Designing a nanobody against a YfcL family protein

This site on a YfcL family protein from Gammaproteobacteria poses a mixed chemical problem. Its helices present aromatic and aliphatic side chains beside an aspartate-rich loop, so a binder must cover greasy surface without stranding charged groups away from water.

Target sequence: MIKNLHTIADVYQHLDNLFDQDIDSDTLFASGYLRGLFSSAVSQFADEKQEISTAMIQEVSDKLTKAKTELSPQDNAIVQNFWLALQHGMLN

Starting nanobody: EVQLVESGGGLVQPGGSLRLSCAASGFTLKLEMISWVRQAPGKGLEWIGVILFFDVTYYNPSLKSLVTISRDNSKNTLYLQMNSLRAEDTATYYCARIERGILVLYGDGMDIWGQGTTVTVSS

A model of the two together, with the target as the first chain:
């Protein structure tokens, strides 16, 4: 269960730590994809200690909605499910 | 027909640099996860690193300071830049696509492999 993603740095560390574990390749794909979208959404903040806000979450969700045309329906579902799990960790 | 073809290998002096290429055909590299792997003569496979969507990269910690993986999506080509080469870097270098829908551990889980390009580091 994903927990305690309070800052930008927490999110990056969580995503990078997934690579150090046994991971299915679909989850690896989603982690890389979300890392890219998240980085774009928070690019205006120089300090990774910045706390996650609902505005940041909404920006990522908006980018994901716009990106649906470049991914297959299966890949969209995989990425969306991963994003929902991350959001759970950000809100706890 | 899906293929990966490595090139750019050859003889290089110790301390030198070399850039290897991996050309993909039959699929779009942008959407794929591709690893570089090497095999020294008489040794097992050693994973070098992987590139993911948006050029997110992860490296073998022991090689991280020596290598950089990059991609040019307009040419459907992946690169491995190697610097400060040593005799122990002599190997055949492969690029390989990570198979989707399976469990992945370092260096495992590739479904498409290139034939490799050989790098020899020797004075």
């Amino acid at each position: 269960m994903i927990k305690n993603l309070h800052t930008i740095a927490d999110v990056y560390q969580h995503l990078d730590n997934l690579f150090d574990q046994d991971i299915d390749s679909d989850t690896l794909f989603a982690s890389g994809y979300l890392r890219g979208l998240f980085s774009s959404a928070v690019s205006q903040f120089a300090d990774e200690k910045q706390e996650i806000s609902t505005a940041m979450i909404q920006e990522v969700s908006d980018k994901l909605t716009k990106a649906k045309t470049e991914l297959s329906p299966q890949d969209n579902a995989i990425v969306q499910n991963f994003w929902l799990a991350l959001q759970h960790g950000m809100l706890n | 027909e899906v293929q990966l073809v490595e090139s750019g290998g050859g003889l290089v002096q110790p301390g030198g640099s070399l850039r290897l290429s991996c050309a993909a055909s039959g699929f779009t590299l942008k959407l794929e996860m591709i690893s570089w792997v090497r095999q020294a003569p008489g040794k097992g496979l050693e994973w070098i690193g992987v590139i993911l969507f948006f050029d997110v990269t992860y490296y073998n910690p022991s090689l991280k300071s020596l290598v950089t993986i990059s991609r040019d999506n307009s040419k459907n080509t992946l690169y491995l830049q190697m610097n400060s080469l040593r005799a122990e870097d002599t190997a055949t270098y492969y690029c390989a696509r990570i198979e989707r829908g399976i469990l992945v551990l370092y260096g495992d889980g590739m479904d498409i492999w290139g034939q490799g390009t050989t790098v020899t580091v020797s004075s």

Numbering runs sequentially along each chain, without an antibody scheme. Initially, the binder's CDR1 and CDR2 lie against the target's helices, while CDR3 follows the acidic loop into the next helix. Every structure and outcome here comes from a computational model judging predicted interfaces, not from measurement. Each candidate makes substitutions in the best design so far, beginning with the starting nanobody.

1. I102G/V104A/G107F alters CDR3, where I102 and V104 form backbone hydrogen bonds to target S25 and I23, respectively, and G107 has no stable contact. The candidate ranks far better and is carried forward. Both backbone pairings persist, A104 packs against target I23, S25 and L28, and F107 finds no steady partner. Smaller side chains may let the loop settle closer, though no substitution is tested alone.

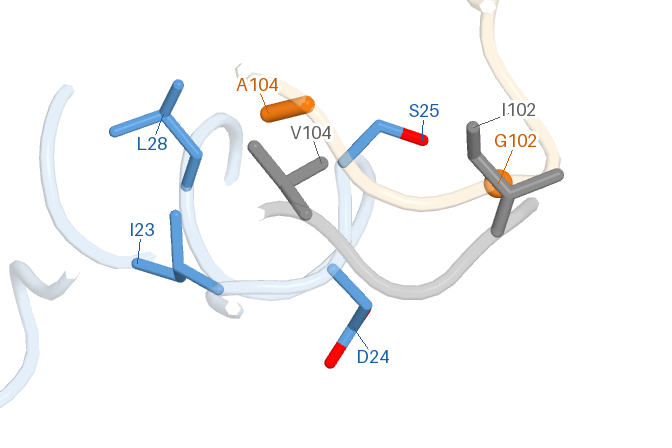
V104A and I102G beside target I23, S25 and L28, with old side chains gray, new ones orange and target residues blue. The close-ups each come from a single predicted structure, whose polar contacts are dashed; the discussion ignores those that don't recur across predictions.

2. M33T/Y58F replaces a methionine resting on target S25, L28 and F29 and a tyrosine that hydrogen-bonds to target D16. It ranks far worse. T33 only grazes target L28, while F58 keeps target F19 and L28 but loses D16. Both reduced packing and the missing hydroxyl probably matter.

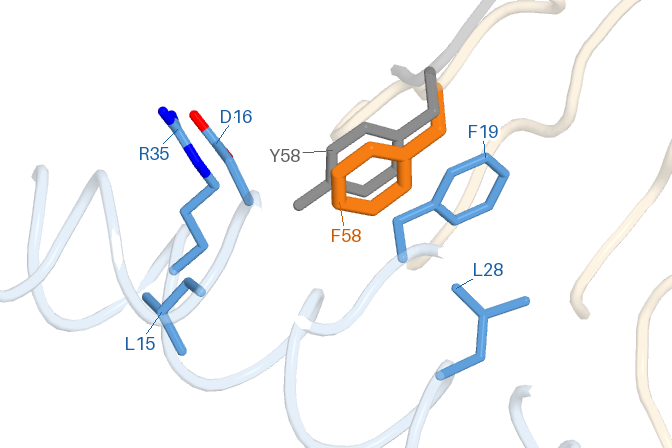
Y58F near target D16, F19 and L28.

3. Y58L/Y106V removes two tyrosines, hydrogen-bonded to target D16 and D22 respectively. The pair ranks far worse. L58 touches only target F19 and V106 makes no lasting contact, consistent with aliphatic side chains having nothing to offer carboxylates.

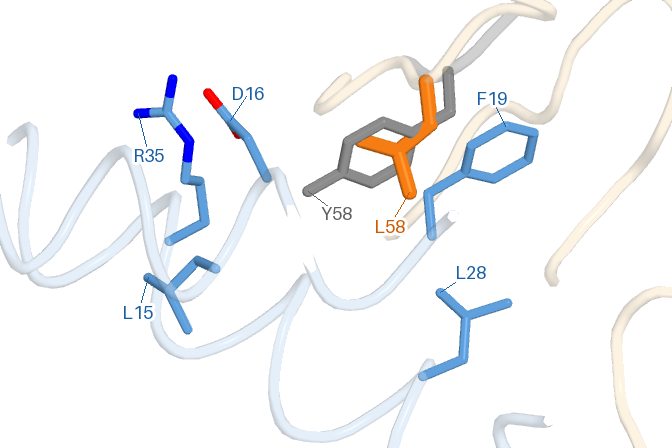
Y58L with target D16 and F19.

4. In I98P/A104S, the isoleucine being replaced brushes target S25 and L28, and the alanine lies against both and I23. This candidate ranks far worse, and the model cannot place it reliably. Proline may distort the base of CDR3, but there are no contacts to confirm this.

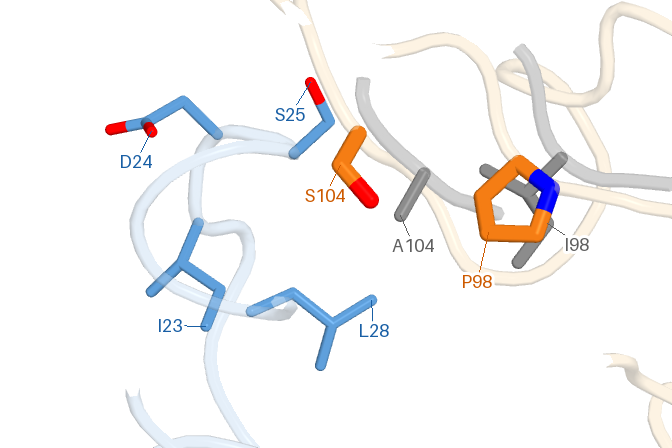
A104S and I98P near target I23, S25 and L28.

5. L31H/F53A changes a leucine that just reaches target E70 and a phenylalanine against target Y33 and E70. It ranks better, and both substitutions are kept. H31 contacts target Y33, E70 and L71, while A53 still meets Y33. Removing the phenyl ring may make room for a more polar neighbor of the glutamate.

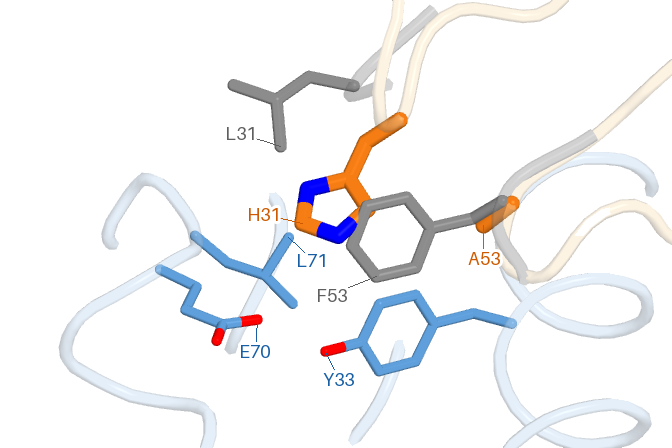
F53A and L31H beside target Y33, E70 and L71.

6. L52I/Y58I puts isoleucine where leucine meets target L28 and where tyrosine meets target D16 and F19. The result ranks far worse, with no dependable binding geometry. Isoleucine cannot supply the tyrosine's hydrogen bond, and its branching may fit poorly at either position.

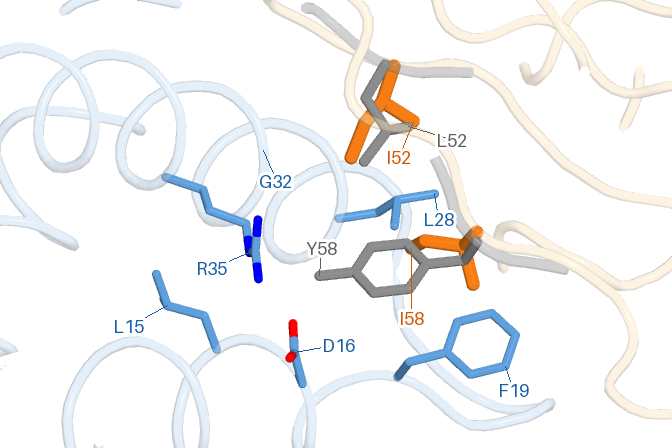
Y58I and L52I among target D16, F19 and L28.

7. L52D/F54V alters the same leucine, on target L28, and a ring covering target Y33, G36 and L37. It ranks far worse. The nanobody relocates, with D52 hydrogen-bonding to target S61 and Q87, and V54 against target T54, I57 and Q58. Added charge and reduced bulk plausibly spoil the match to the original hydrophobic patch.

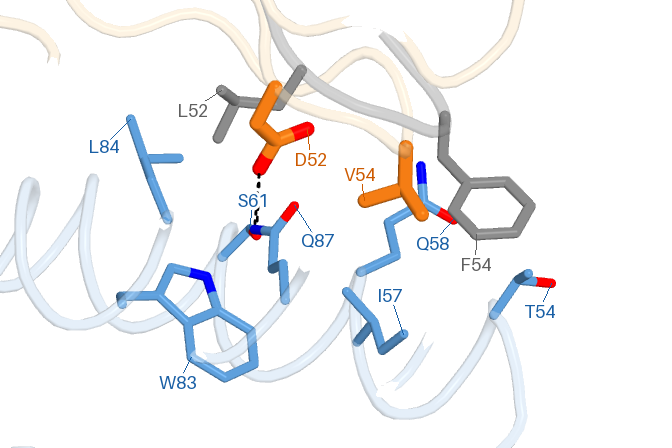
F54V and L52D near target I57, S61 and Q87, with the old binder laid onto the new pose.

8. M33W/Y58V/R100W changes the methionine over target L28 and F29, the tyrosine at target D16, and an arginine forming salt bridges with target D26 and D75. The combination ranks far worse and yields no trustworthy complex. Crowding by the tryptophans and lost polar bonds are both possible causes.

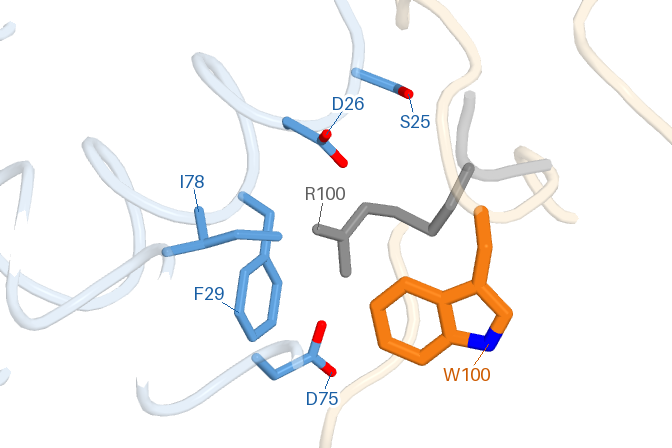
R100W near target D26, F29 and D75, with the variant laid onto the earlier pose.

9. Y58G/L105V shortens two side chains that touch target F19, the tyrosine also bonding to target D16. Ranking far worse, the candidate has no well-defined placement. Glycine offers neither ring nor hydroxyl, which may leave this patch uncovered.

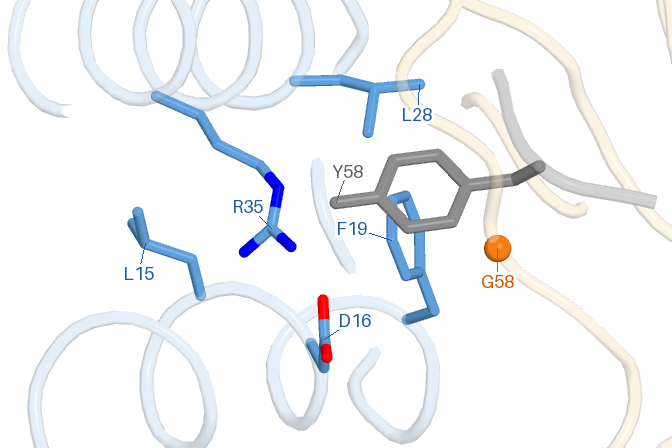
Y58G beside target D16 and F19.

10. Y58K/L105Y revisits those two neighbors of target F19 and ranks far worse. K58 touches that ring but forms no salt bridge with target D16. Y105 hydrogen-bonds to the backbone of target F19 and contacts target L28, while binder W47 loses its contact with F19. Opposite charge apparently cannot replace the tyrosine's geometry.

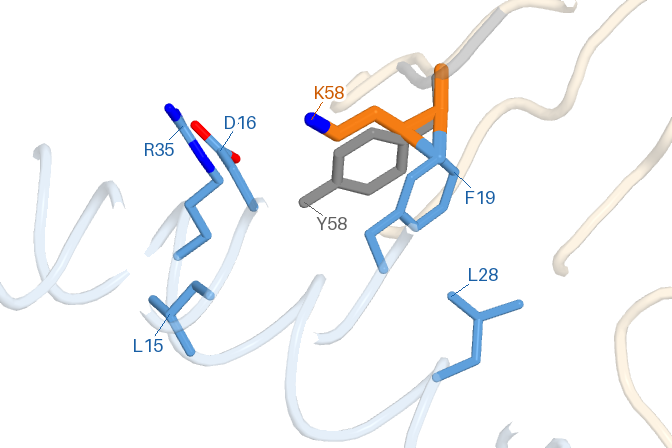
Y58K with target D16, F19 and L28.

11. L103F/A104R enlarges a leucine on target D24 and the alanine whose backbone pairs with target I23. The ranking is about the same, so neither substitution is kept. F103 retains the leucine's contact, but R104 has no steady partner. New backbone hydrogen bonds from binder E99 and G101 to target S25 and D26 may compensate.

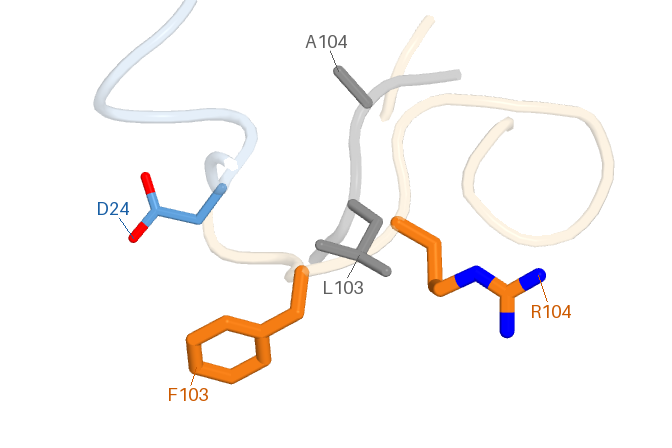
A104R and L103F near target D24, with the old binder laid onto the new pose.

12. I98V/A104H changes an isoleucine lightly touching target S25 and L28 and the alanine paired with target I23. This one ranks worse. V98 skims target S25, and H104 hydrogen-bonds to target D22 but gives up the backbone pairing and packing, seemingly a poor exchange.

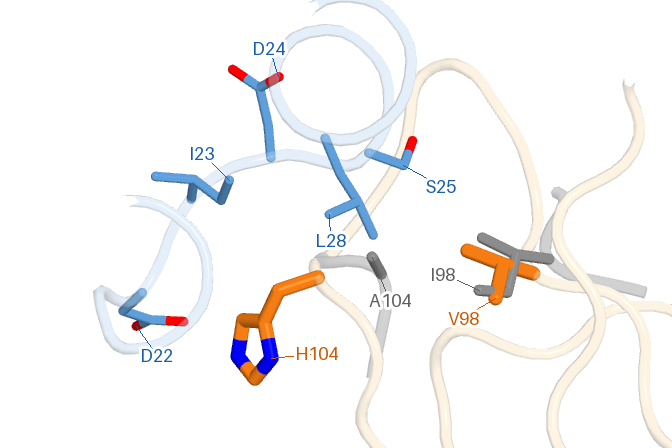
A104H and I98V beside target D22, I23 and S25.

13. R100Y/Y106F replaces the arginine between target D26 and D75 and the tyrosine bonded to target D22. It ranks far worse, and its position on the target is uncertain. The likely cost is losing a positive charge and a hydrogen-bond donor that faced aspartates.

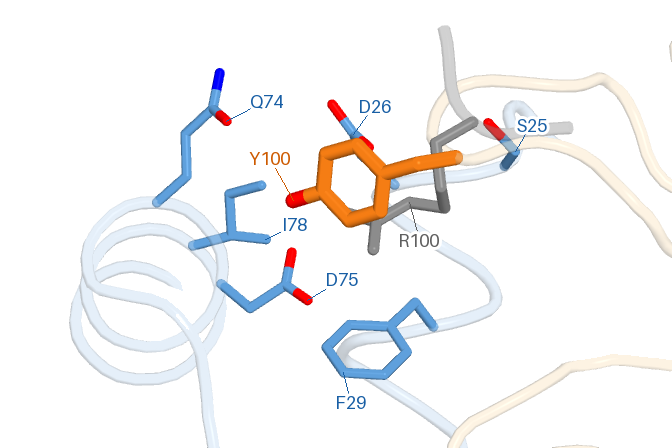
R100Y near target D26, F29 and D75, with the variant superimposed on the earlier pose.

14. Y58Q/L103V exchanges the tyrosine on target D16 and F19 and the leucine on target D24. The candidate ranks far worse, and no reliable arrangement emerges. Glutamine can donate hydrogen bonds, but perhaps lacks the reach and flat face needed here.

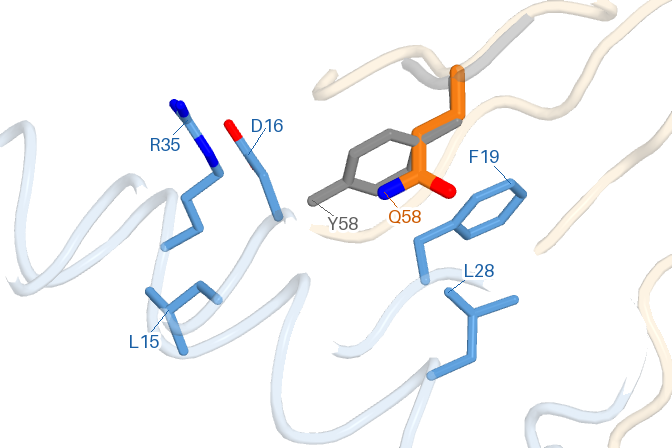
Y58Q near target D16 and F19, with the variant laid onto the earlier pose.

15. Y58F/L103T alters the same contacts with target D16, F19 and D24, and ranks far worse. F58 still packs against target D16 and F19 but makes no hydrogen bond, and T103 shifts to target D22. Together with candidate 2, this points to the hydroxyl, although both carry a second substitution.

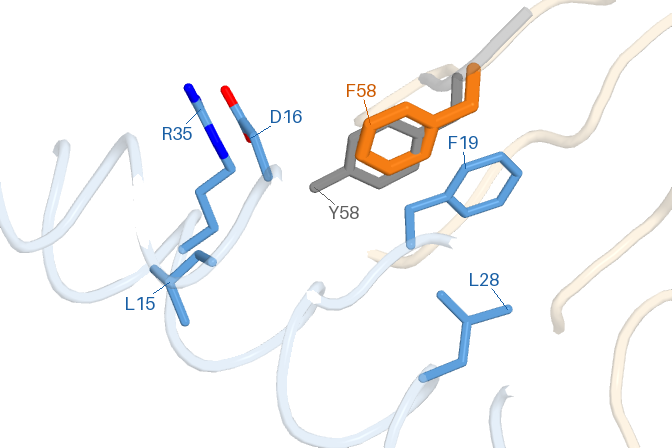
Y58F beside target D16 and F19.

16. Y58S/I98L/R100N changes the tyrosine at target D16, the isoleucine grazing target S25 and L28, and the arginine at target D26 and D75. The trio ranks far worse and cannot be positioned with confidence. Serine and asparagine, though polar, are probably too short to reach those aspartates.

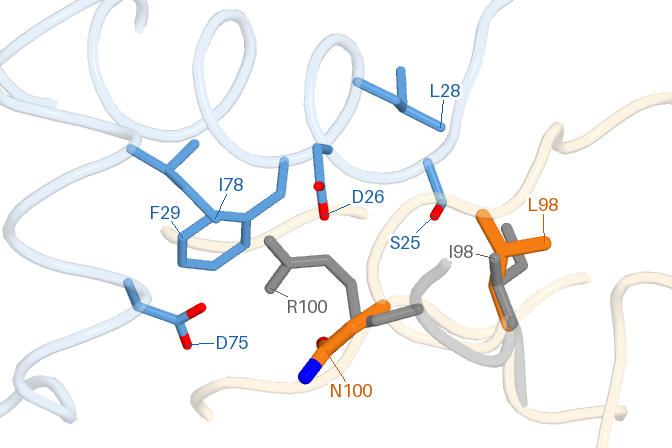
R100N and I98L near target D26, L28 and D75, with the variant superimposed on the earlier pose.

17. R100F/A104G replaces the salt-bridging arginine, which also lies on target F29, and the alanine against target I23, S25 and L28. It ranks far worse, leaving no credible complex to inspect. Phenylalanine cannot pair with aspartates, and glycine may loosen the loop.

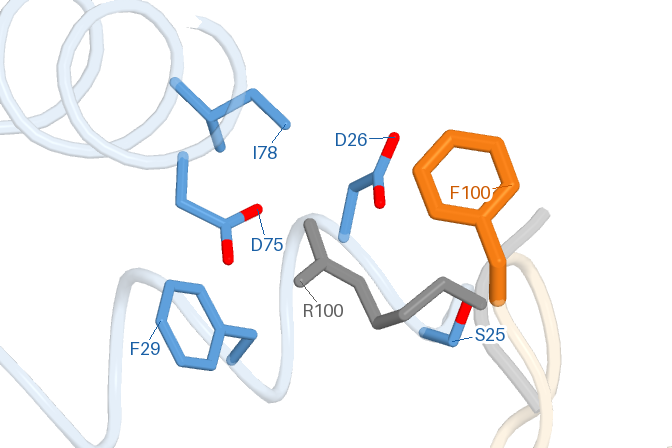
R100F near target D26, F29 and D75, with the variant laid onto the earlier pose.

18. K30R/H31L changes a lysine that scarcely reaches target E70 and the histidine on target Y33, E70 and L71. The candidate ranks better and is kept. R30 forms a salt bridge with target E70, and the restored L31 contacts target Y33 and E70, while binder A53 loses its contact with Y33. The new charge pair is the likeliest benefit, though the substitutions are not tested separately.

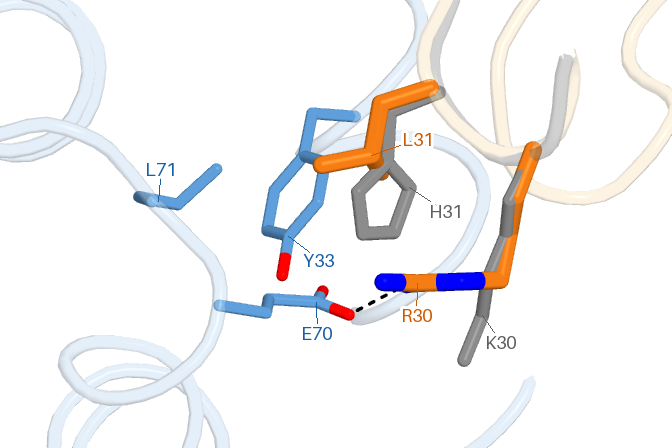
H31L and K30R beside target Y33, E70 and L71.

The best design overall is candidate 18, which carries K30R/F53A/I102G/V104A/G107F. It ranks far better than the start, and its interface is predicted with confidence.

Final sequence: EVQLVESGGGLVQPGGSLRLSCAASGFTLRLEMISWVRQAPGKGLEWIGVILAFDVTYYNPSLKSLVTISRDNSKNTLYLQMNSLRAEDTATYYCARIERGGLALYFDGMDIWGQGTTVTVSS

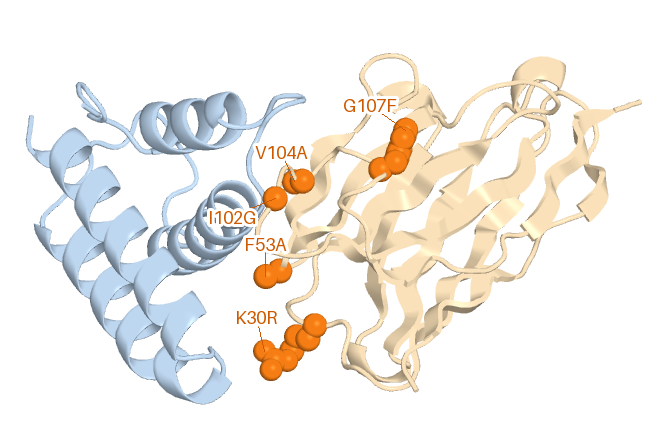
The final complex, with the target pale blue, the binder pale orange and side chains that differ from the start as orange spheres.

The predictions favor a hydrophobic center edged by well-placed partners for the target's acids. The binder's Y58 hydrogen-bonds to target D16, R100 bridges target D26 and D75, Y106 bonds to target D22, and R30 pairs with target E70. In the center, binder M33 and L52 cover target L28, W47, V50 and L105 surround target F19, and F54 lies over target Y33, G36 and L37. Small residues at binder positions 102 and 104 suit backbone pairing with target S25 and I23, although arginine at 104 is tolerated alongside L103F.

Because substitutions always come in groups, individual roles remain inferences. Even so, every candidate replacing binder Y58 or R100 ranks far worse. The predictions favor keeping both, and avoiding added charge or reduced bulk in the hydrophobic center.